Q: The target is the bacterial large ribosomal subunit protein uL10.

Target sequence: MPSERKIQQLKRLKQFLEENKGIIFTDHTGTSVDELTRFRKELAKADASFHIIKNNLLKLAWKEVKNEEIDETLLVGPTSALFTGNDISTGARILKKYIKEMQKPVPKVIYFDRSFYPDDKLDFFSSLPTENELHAQLVGRLQSPISGLVFALSGVMRNLVSVINQIKEEKQ

Starting minibinder: SVEEILEEIAEIDPELAQAMKEIYEEKEARIEAAGEDKELQESILKEYVSALMRALYEFIRRMNQ

Predicted starting complex, target first:
């Protein structure tokens, strides 16, 4: 019989799946409670969150929200989800920092914009500019002379060229 | 210049270059029409960045498949 707690966990998980375009699935094995607490606090400052998820619950919530079966290779071993909020790059940067410092949590797979990516794409996603970063660059230029505004608009598009070239090089 | 940037993108993916060109041209027309209205200009630039990022995300998805 499903408990009231399990029903609430499912409801909350479905909400996270609906609200987040990006999810980084990790294995938290070997990560201490203190380490997870620090990680969660840093993610919260970036409007991201980190949750340990039972695999059976994830399978059920995924089917109900995405109308597809989740890849069962994700369901081997402990699973945690980093929900990235409005952009994937900030969450990816924070995870990359913690992996560099502590070797944990270990990324399993990246879900973004309805597609799965292998864990070795973490560096790529961490390098993407955020909408907020690009918008802040443009807004700061609105109070400058007209020539400054034209230059800033070209600069945003040039920043994206670097990302586009990186994608091309990685596919070759 | 923006034209040079779009040519660089077109060498990589013409569909993305076309999408970004249309987004840029729409933004330019809307900015010109907004005149000195700073709040409207800011709103238009927010939409411009969002549209560029959506086009980029679609390109990333196509390259992943």
């Amino acid at each position: 019989m499903p408990s009231e707690r399990k029903i609430q966990q499912l409801k909350r998980l479905k909400q996270f799946l609906e609200e987040n375009k990006g999810i980084i699935f990790t294995d938290h094995t070997g990560t201490s409670v203190d380490e997870l607490t620090r990680f969660r606090k840093e993610l919260a400052k970036a409007d991201a969150s980190f949750h340990i998820i039972k695999n059976n619950l994830l399978k059920l919530a995924w089917k109900e929200v995405k109308n597809e079966e989740i890849d069962e290779t994700l369901l081997v071993g402990p699973t945690s989800a980093l929900f990235t909020g409005n952009d994937i790059s900030t969450g990816a940067r924070i995870l990359k920092k913690y992996i560099k410092e502590m070797q944990k949590p270990v990324p399993k797979v990246i879900y973004f914009d309805r597609s799965f990516y292998p864990d070795d794409k973490l560096d790529f996603f961490s390098s993407l500019p955020t909408e907020n970063e690009l918008h802040a660059q443009l807004v700061g230029r609105l109070q400058s002379p007209i020539s400054g505004l034209v230059f800033a608009l070209s600069g945003v598009m040039r920043n994206l060229v670097s990302v586009i070239n990186q994608i091309k090089e990685e596919k070759q | 210049s923006v034209e040079e940037i779009l040519e660089e993108i077109a060498e990589i993916d013409p569909e993305l270059a076309q999408a970004m060109k249309e987004i840029y041209e729409e933004k330019e027309a809307r900015i010109e029409a907004a005149g000195e209205d700073k709040e409207l200009q800011e709103s238009i630039l927010k939409e411009y960045v969002s549209a560029l990022m959506r086009a980029l995300y679609e390109f990333i998805r196509r390259m992943n498949q």

A: Every structure and effect described here is a computed prediction, and real binding may differ.

Q: What does Arg61→Asn do in the binder's third helix?

A: It is predicted to diminish binding. Neither version has a reliable placement on the target, so contacts cannot explain why. The starting design remains the reference, the best so far.

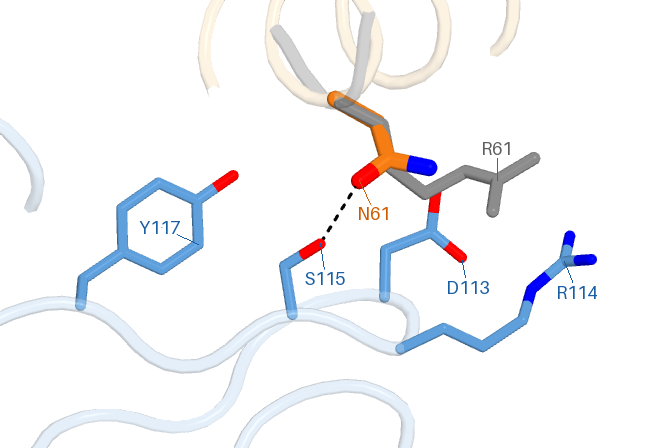
Arg61→Asn, with the old side chain in gray, the new one in orange, and target Asp113, Arg114, Ser115 and Tyr117 in blue. Here and below, any dashes link polar atoms that lie close in one sampled model; some don't hold up in repeat predictions, and the text doesn't count them.

Q: And Lys46→Glu with Val49→Ile, in the same helix?

A: The predicted effect is neutral. One substitution reverses a charge and the other adds a little bulk, but the binder's placement stays uncertain. Neither is kept.

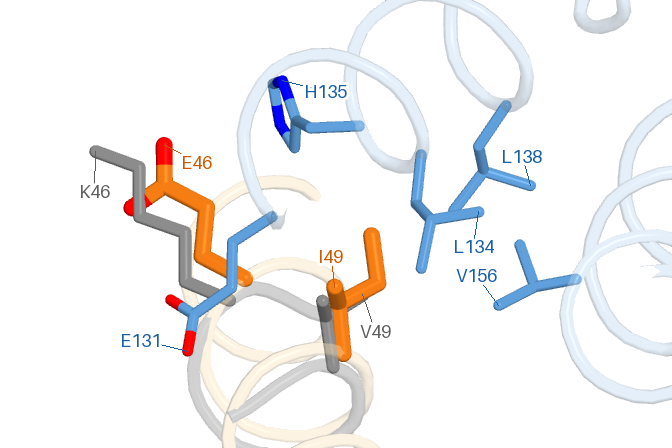
Lys46→Glu and Val49→Ile, shown with target Glu131, Leu134, His135 and Leu138.

Q: What about Glu42→Leu with Ile60→Met, also in helix 3?

A: The modelled interface improves, and this becomes the reference. The binder now takes a defined position, with Leu42 against target Leu138 and Leu142, and Met60 among target Phe112, Phe124 and Phe125. Flexible methionine plausibly suits that aromatic cluster, though this trial cannot separate the two substitutions.

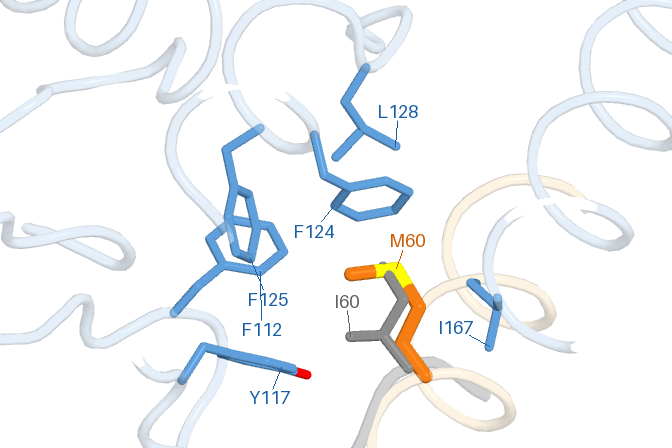
Ile60→Met, shown with target Phe112, Phe124 and Phe125.

Q: What happens with Leu52→His, midway along helix 3?

A: The design is expected to be a much stronger binder and becomes the reference. Leu52 touches target Leu160, whereas the histidine ring reaches Met157 too. Binder Leu6, Met20 and Tyr24 also pick up target Met157, Leu160 and Leu153, respectively, while some contacts elsewhere disappear. The benefit may come from reseating the first two helices.

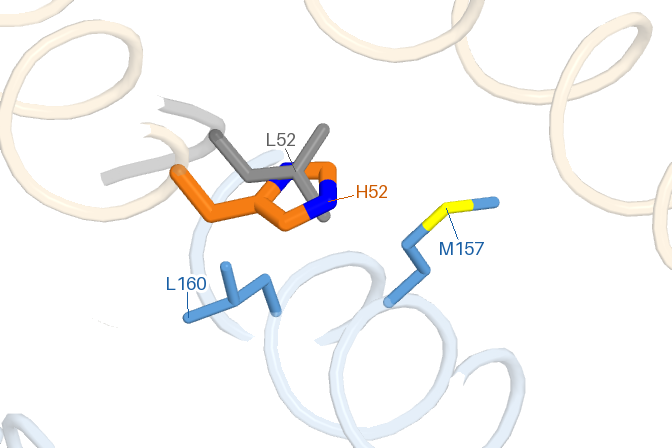
Leu52→His, shown with target Met157 and Leu160.

Q: How does Ile5→Glu with Ile12→His fare in helix 1?

A: The predicted effect is strongly negative, so both are dropped. Glu5 forms a salt bridge with target Arg158 but gives up isoleucine's contact with Ser154. His12 stays against target Ile164 and Lys168 and hydrogen-bonds to Asn165. Binder Tyr24 loses target Leu153 and Met157. The new polar bonds apparently fail to repay the lost hydrophobic packing, though either substitution could be responsible.

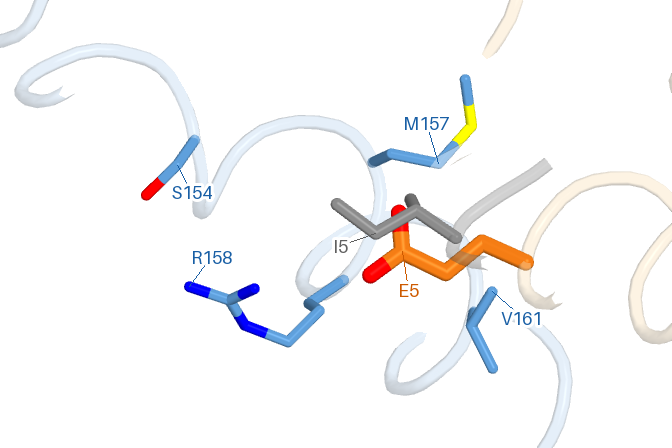
Ile5→Glu, shown with target Ser154, Met157, Arg158 and Val161.

Q: And Leu6→Ile, in that helix?

A: It is expected to hurt badly, and Leu6 stays. Leucine rests on target Met157, while isoleucine finds no consistent partner, and binder Met20 and Tyr24 lose contacts as well. The two are isomers, so shape probably matters: isoleucine branches closer to the backbone.

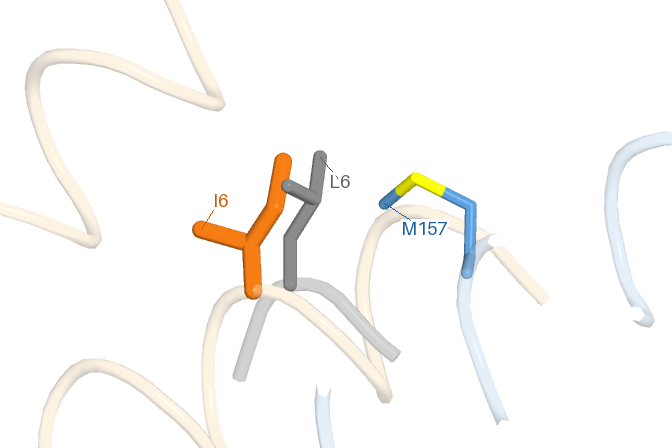
Leu6→Ile, shown with target Met157.

Q: What does Met53→Ser do in helix 3?

A: The modelled interface deteriorates sharply, so it is discarded. Methionine lies across target Glu131 and Leu134; with serine, the binder has no dependable placement. A short polar side chain presumably cannot cover that surface.

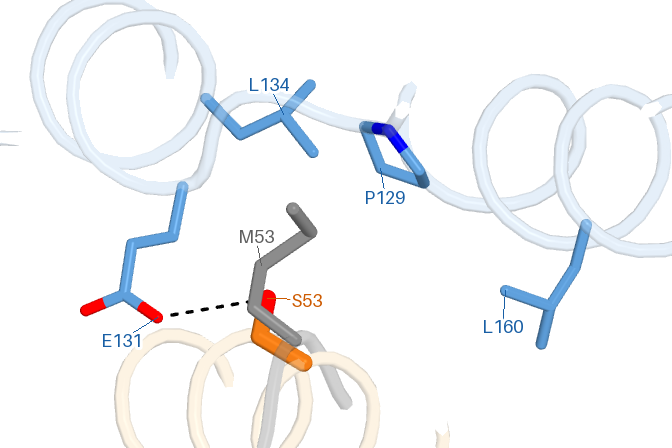
Met53→Ser, shown with target Pro129, Glu131, Leu134 and Leu160.

Q: What about Gln41→Glu, near the start of that helix?

A: It is predicted to diminish binding greatly, and Gln41 stays. Glutamine sits against target Leu149, whereas glutamate only grazes Ile146. Binder Leu6, Met20 and Tyr24 also lose contacts. With size almost unchanged, the likely problem is charge beside a hydrophobic surface.

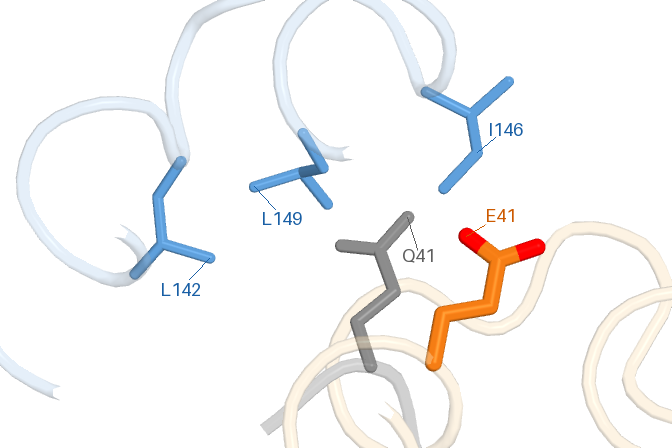
Gln41→Glu, shown with target Leu142, Ile146 and Leu149.

Q: How does Ile12→Trp fare in helix 1?

A: The design is expected to be a weaker binder and is set aside. Isoleucine fits against target Ile164, Asn165 and Lys168, but tryptophan retains only Lys168. Its large ring may not fit the same space.

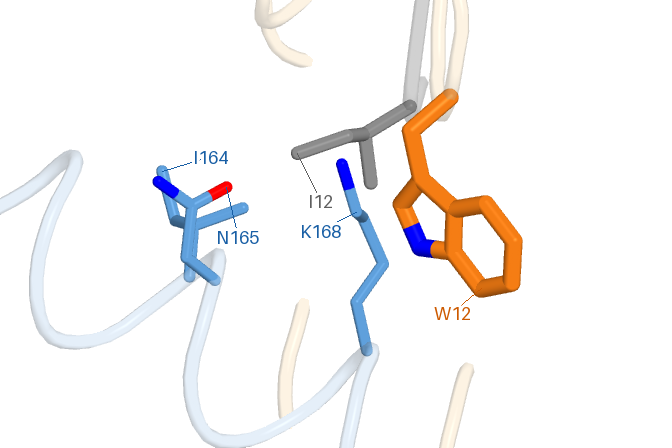
Ile12→Trp, shown with target Ile164, Asn165 and Lys168.

Q: And Asn64→Val, at the end of helix 3?

A: The predicted effect is heavily negative, and the reference holds. Both residues touch target Tyr117, but only asparagine hydrogen-bonds to the backbone of target Phe116. Losing that bond probably contributes, despite new contacts from binder Met60 and Arg61.

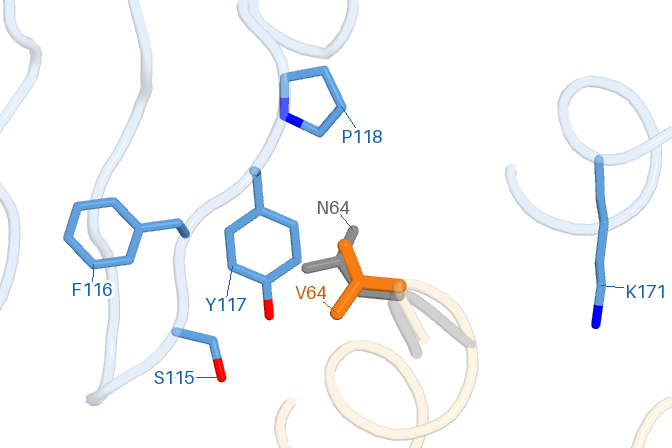
Asn64→Val, shown with target Ser115, Phe116 and Tyr117.

Q: What happens with Ile5→Gly in helix 1?

A: It is expected to hurt severely and is not kept. Isoleucine covers target Ser154, Met157 and Arg158, while glycine merely brushes Val161. Binder Leu6, Met20 and Tyr24 lose contacts too. Glycine has no side chain to bury and may also loosen the helix.

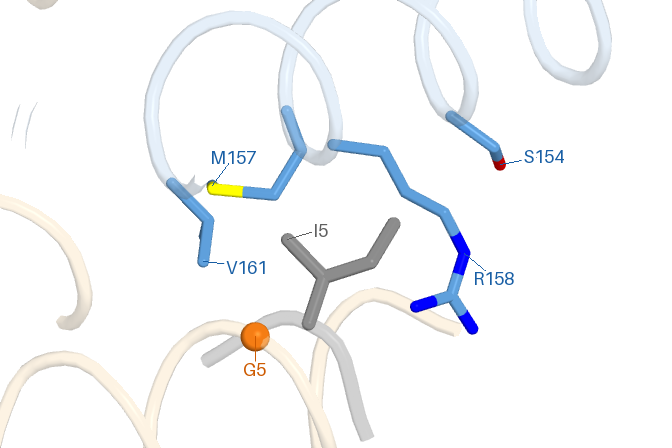
Ile5→Gly, shown with target Ser154, Met157, Arg158 and Val161.

Q: What about Leu45→Thr with Val49→His in helix 3?

A: The modelled interface deteriorates drastically, and both are dropped. In the reference, Leu45 meets target Leu138 and Leu149, and Val49 meets target Glu131, Leu134 and His135. The variant has no trustworthy placement. Added polarity may spoil this largely hydrophobic stretch, but neither substitution is tested alone.

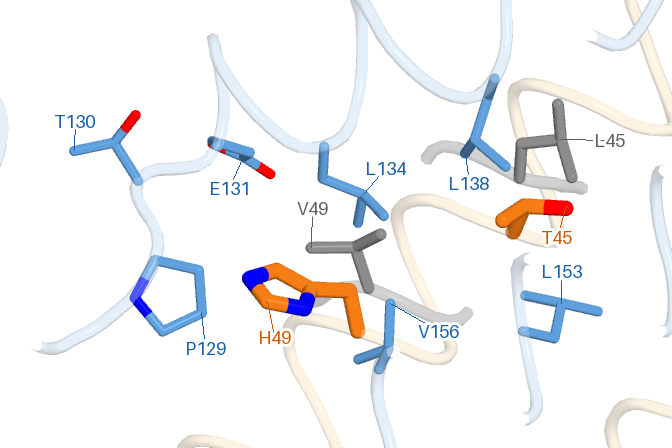
Leu45→Thr and Val49→His, shown with target Glu131, Leu134, Leu138 and Leu153.

Q: And Val49→Ile with Met60→Leu, along the same helix?

A: This is expected to be a far weaker binder, so the reference stands. Its placement becomes uncertain, leaving no clear replacement for Val49's contacts or for Met60's with the target phenylalanines and Ile167. Both new residues are hydrophobic, which suggests a shape mismatch at either position or both.

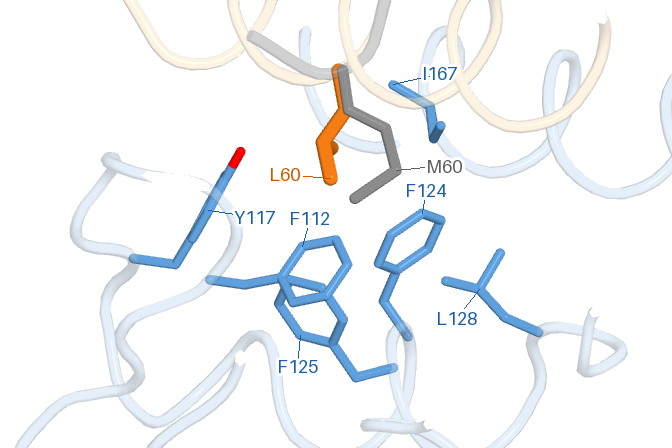
Met60→Leu, shown with target Phe112, Phe124, Phe125 and Ile167.

Q: How does Ile5→Phe in helix 1 fare with Met60→Ile in helix 3?

A: The pair is predicted to diminish binding sharply and is discarded. Ile5's fit beside target Met157 and Met60's among the target phenylalanines give way to an unresolved placement. Restoring branched isoleucine at 60 may be costly, but bulky Phe5 could equally be responsible.

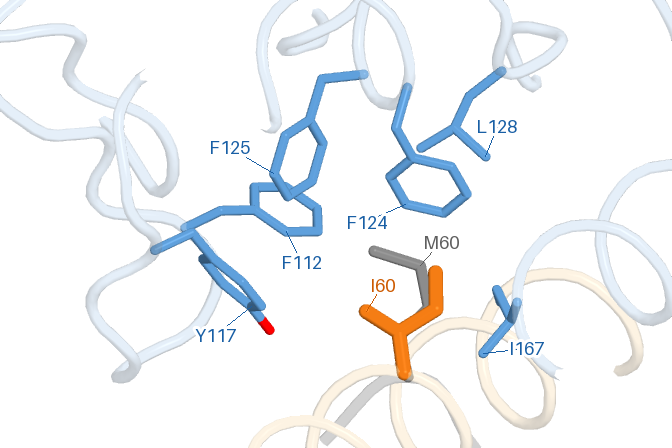
Met60→Ile, shown with target Phe112, Phe124, Phe125 and Ile167.

Q: What does Leu42→Glu do in helix 3?

A: The predicted effect is positive, giving a new reference with the starting residue restored. Glutamate keeps leucine's contacts with target Val139 and Leu142 and adds His135. Its carbon stem can probably pack while its charged tip stays exposed. This also hints that Met60 drove the earlier paired gain.

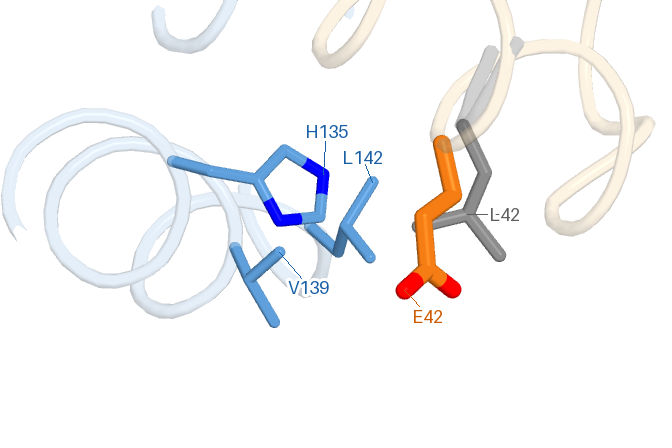
Leu42→Glu, shown with target His135, Val139 and Leu142.

Q: And Glu28→Lys, in helix 2?

A: It is expected to help and is carried forward. Both side chains lie against target Val150, so the contacts do not account for the gain.

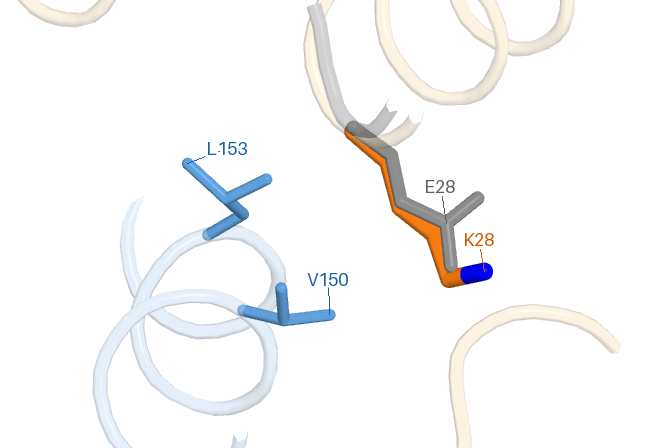
Glu28→Lys, shown with target Val150 and Leu153.

Q: Which design is best overall?

A: The one carrying Glu28→Lys, Leu52→His and Ile60→Met. It is expected to be a much stronger binder than the start, with a confidently modelled interface.

Its sequence: SVEEILEEIAEIDPELAQAMKEIYEEKKARIEAAGEDKELQESILKEYVSAHMRALYEFMRRMNQ

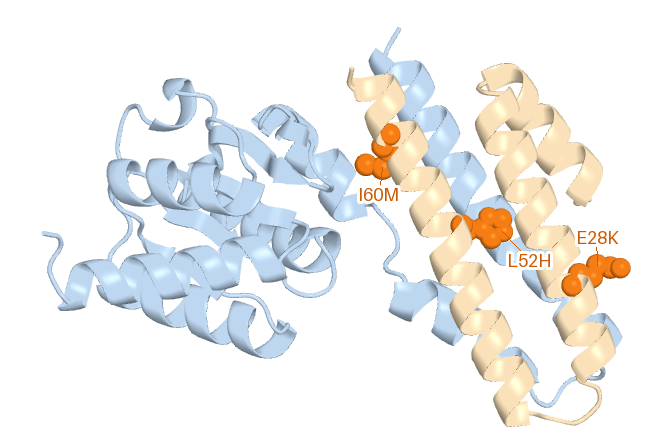
The final complex, with the target in pale blue, the binder in pale orange, and side chains that differ from the start as orange spheres.

Q: What does this target want from a binder?

A: The predictions favor close, mostly hydrophobic coverage of its helical surface. Around target Met157 and Leu160, that means binder Ile5, Leu6 and the His52 ring, supported by Met20 and Tyr24. Medium-sized Ile12 suits target Ile164, and long Met53 suits target Leu134. Binder Leu45, Val49 and flexible Met60, the last among the target phenylalanines, also carry the interface, although their evidence comes from paired substitutions.

Polar residues are favored at particular spots on the binder: neutral Gln41 beside target Leu149, Asn64 bonding to the target backbone, glutamate over leucine at 42, and lysine over glutamate at 28.

The predictions argue against shrinking binder positions 5 or 53, adding a bulky ring at 12, placing a negative charge at 41, or removing the hydrogen bond at 64. They also warn against trading hydrophobic packing for polar bonds, and against treating leucine and isoleucine as interchangeable.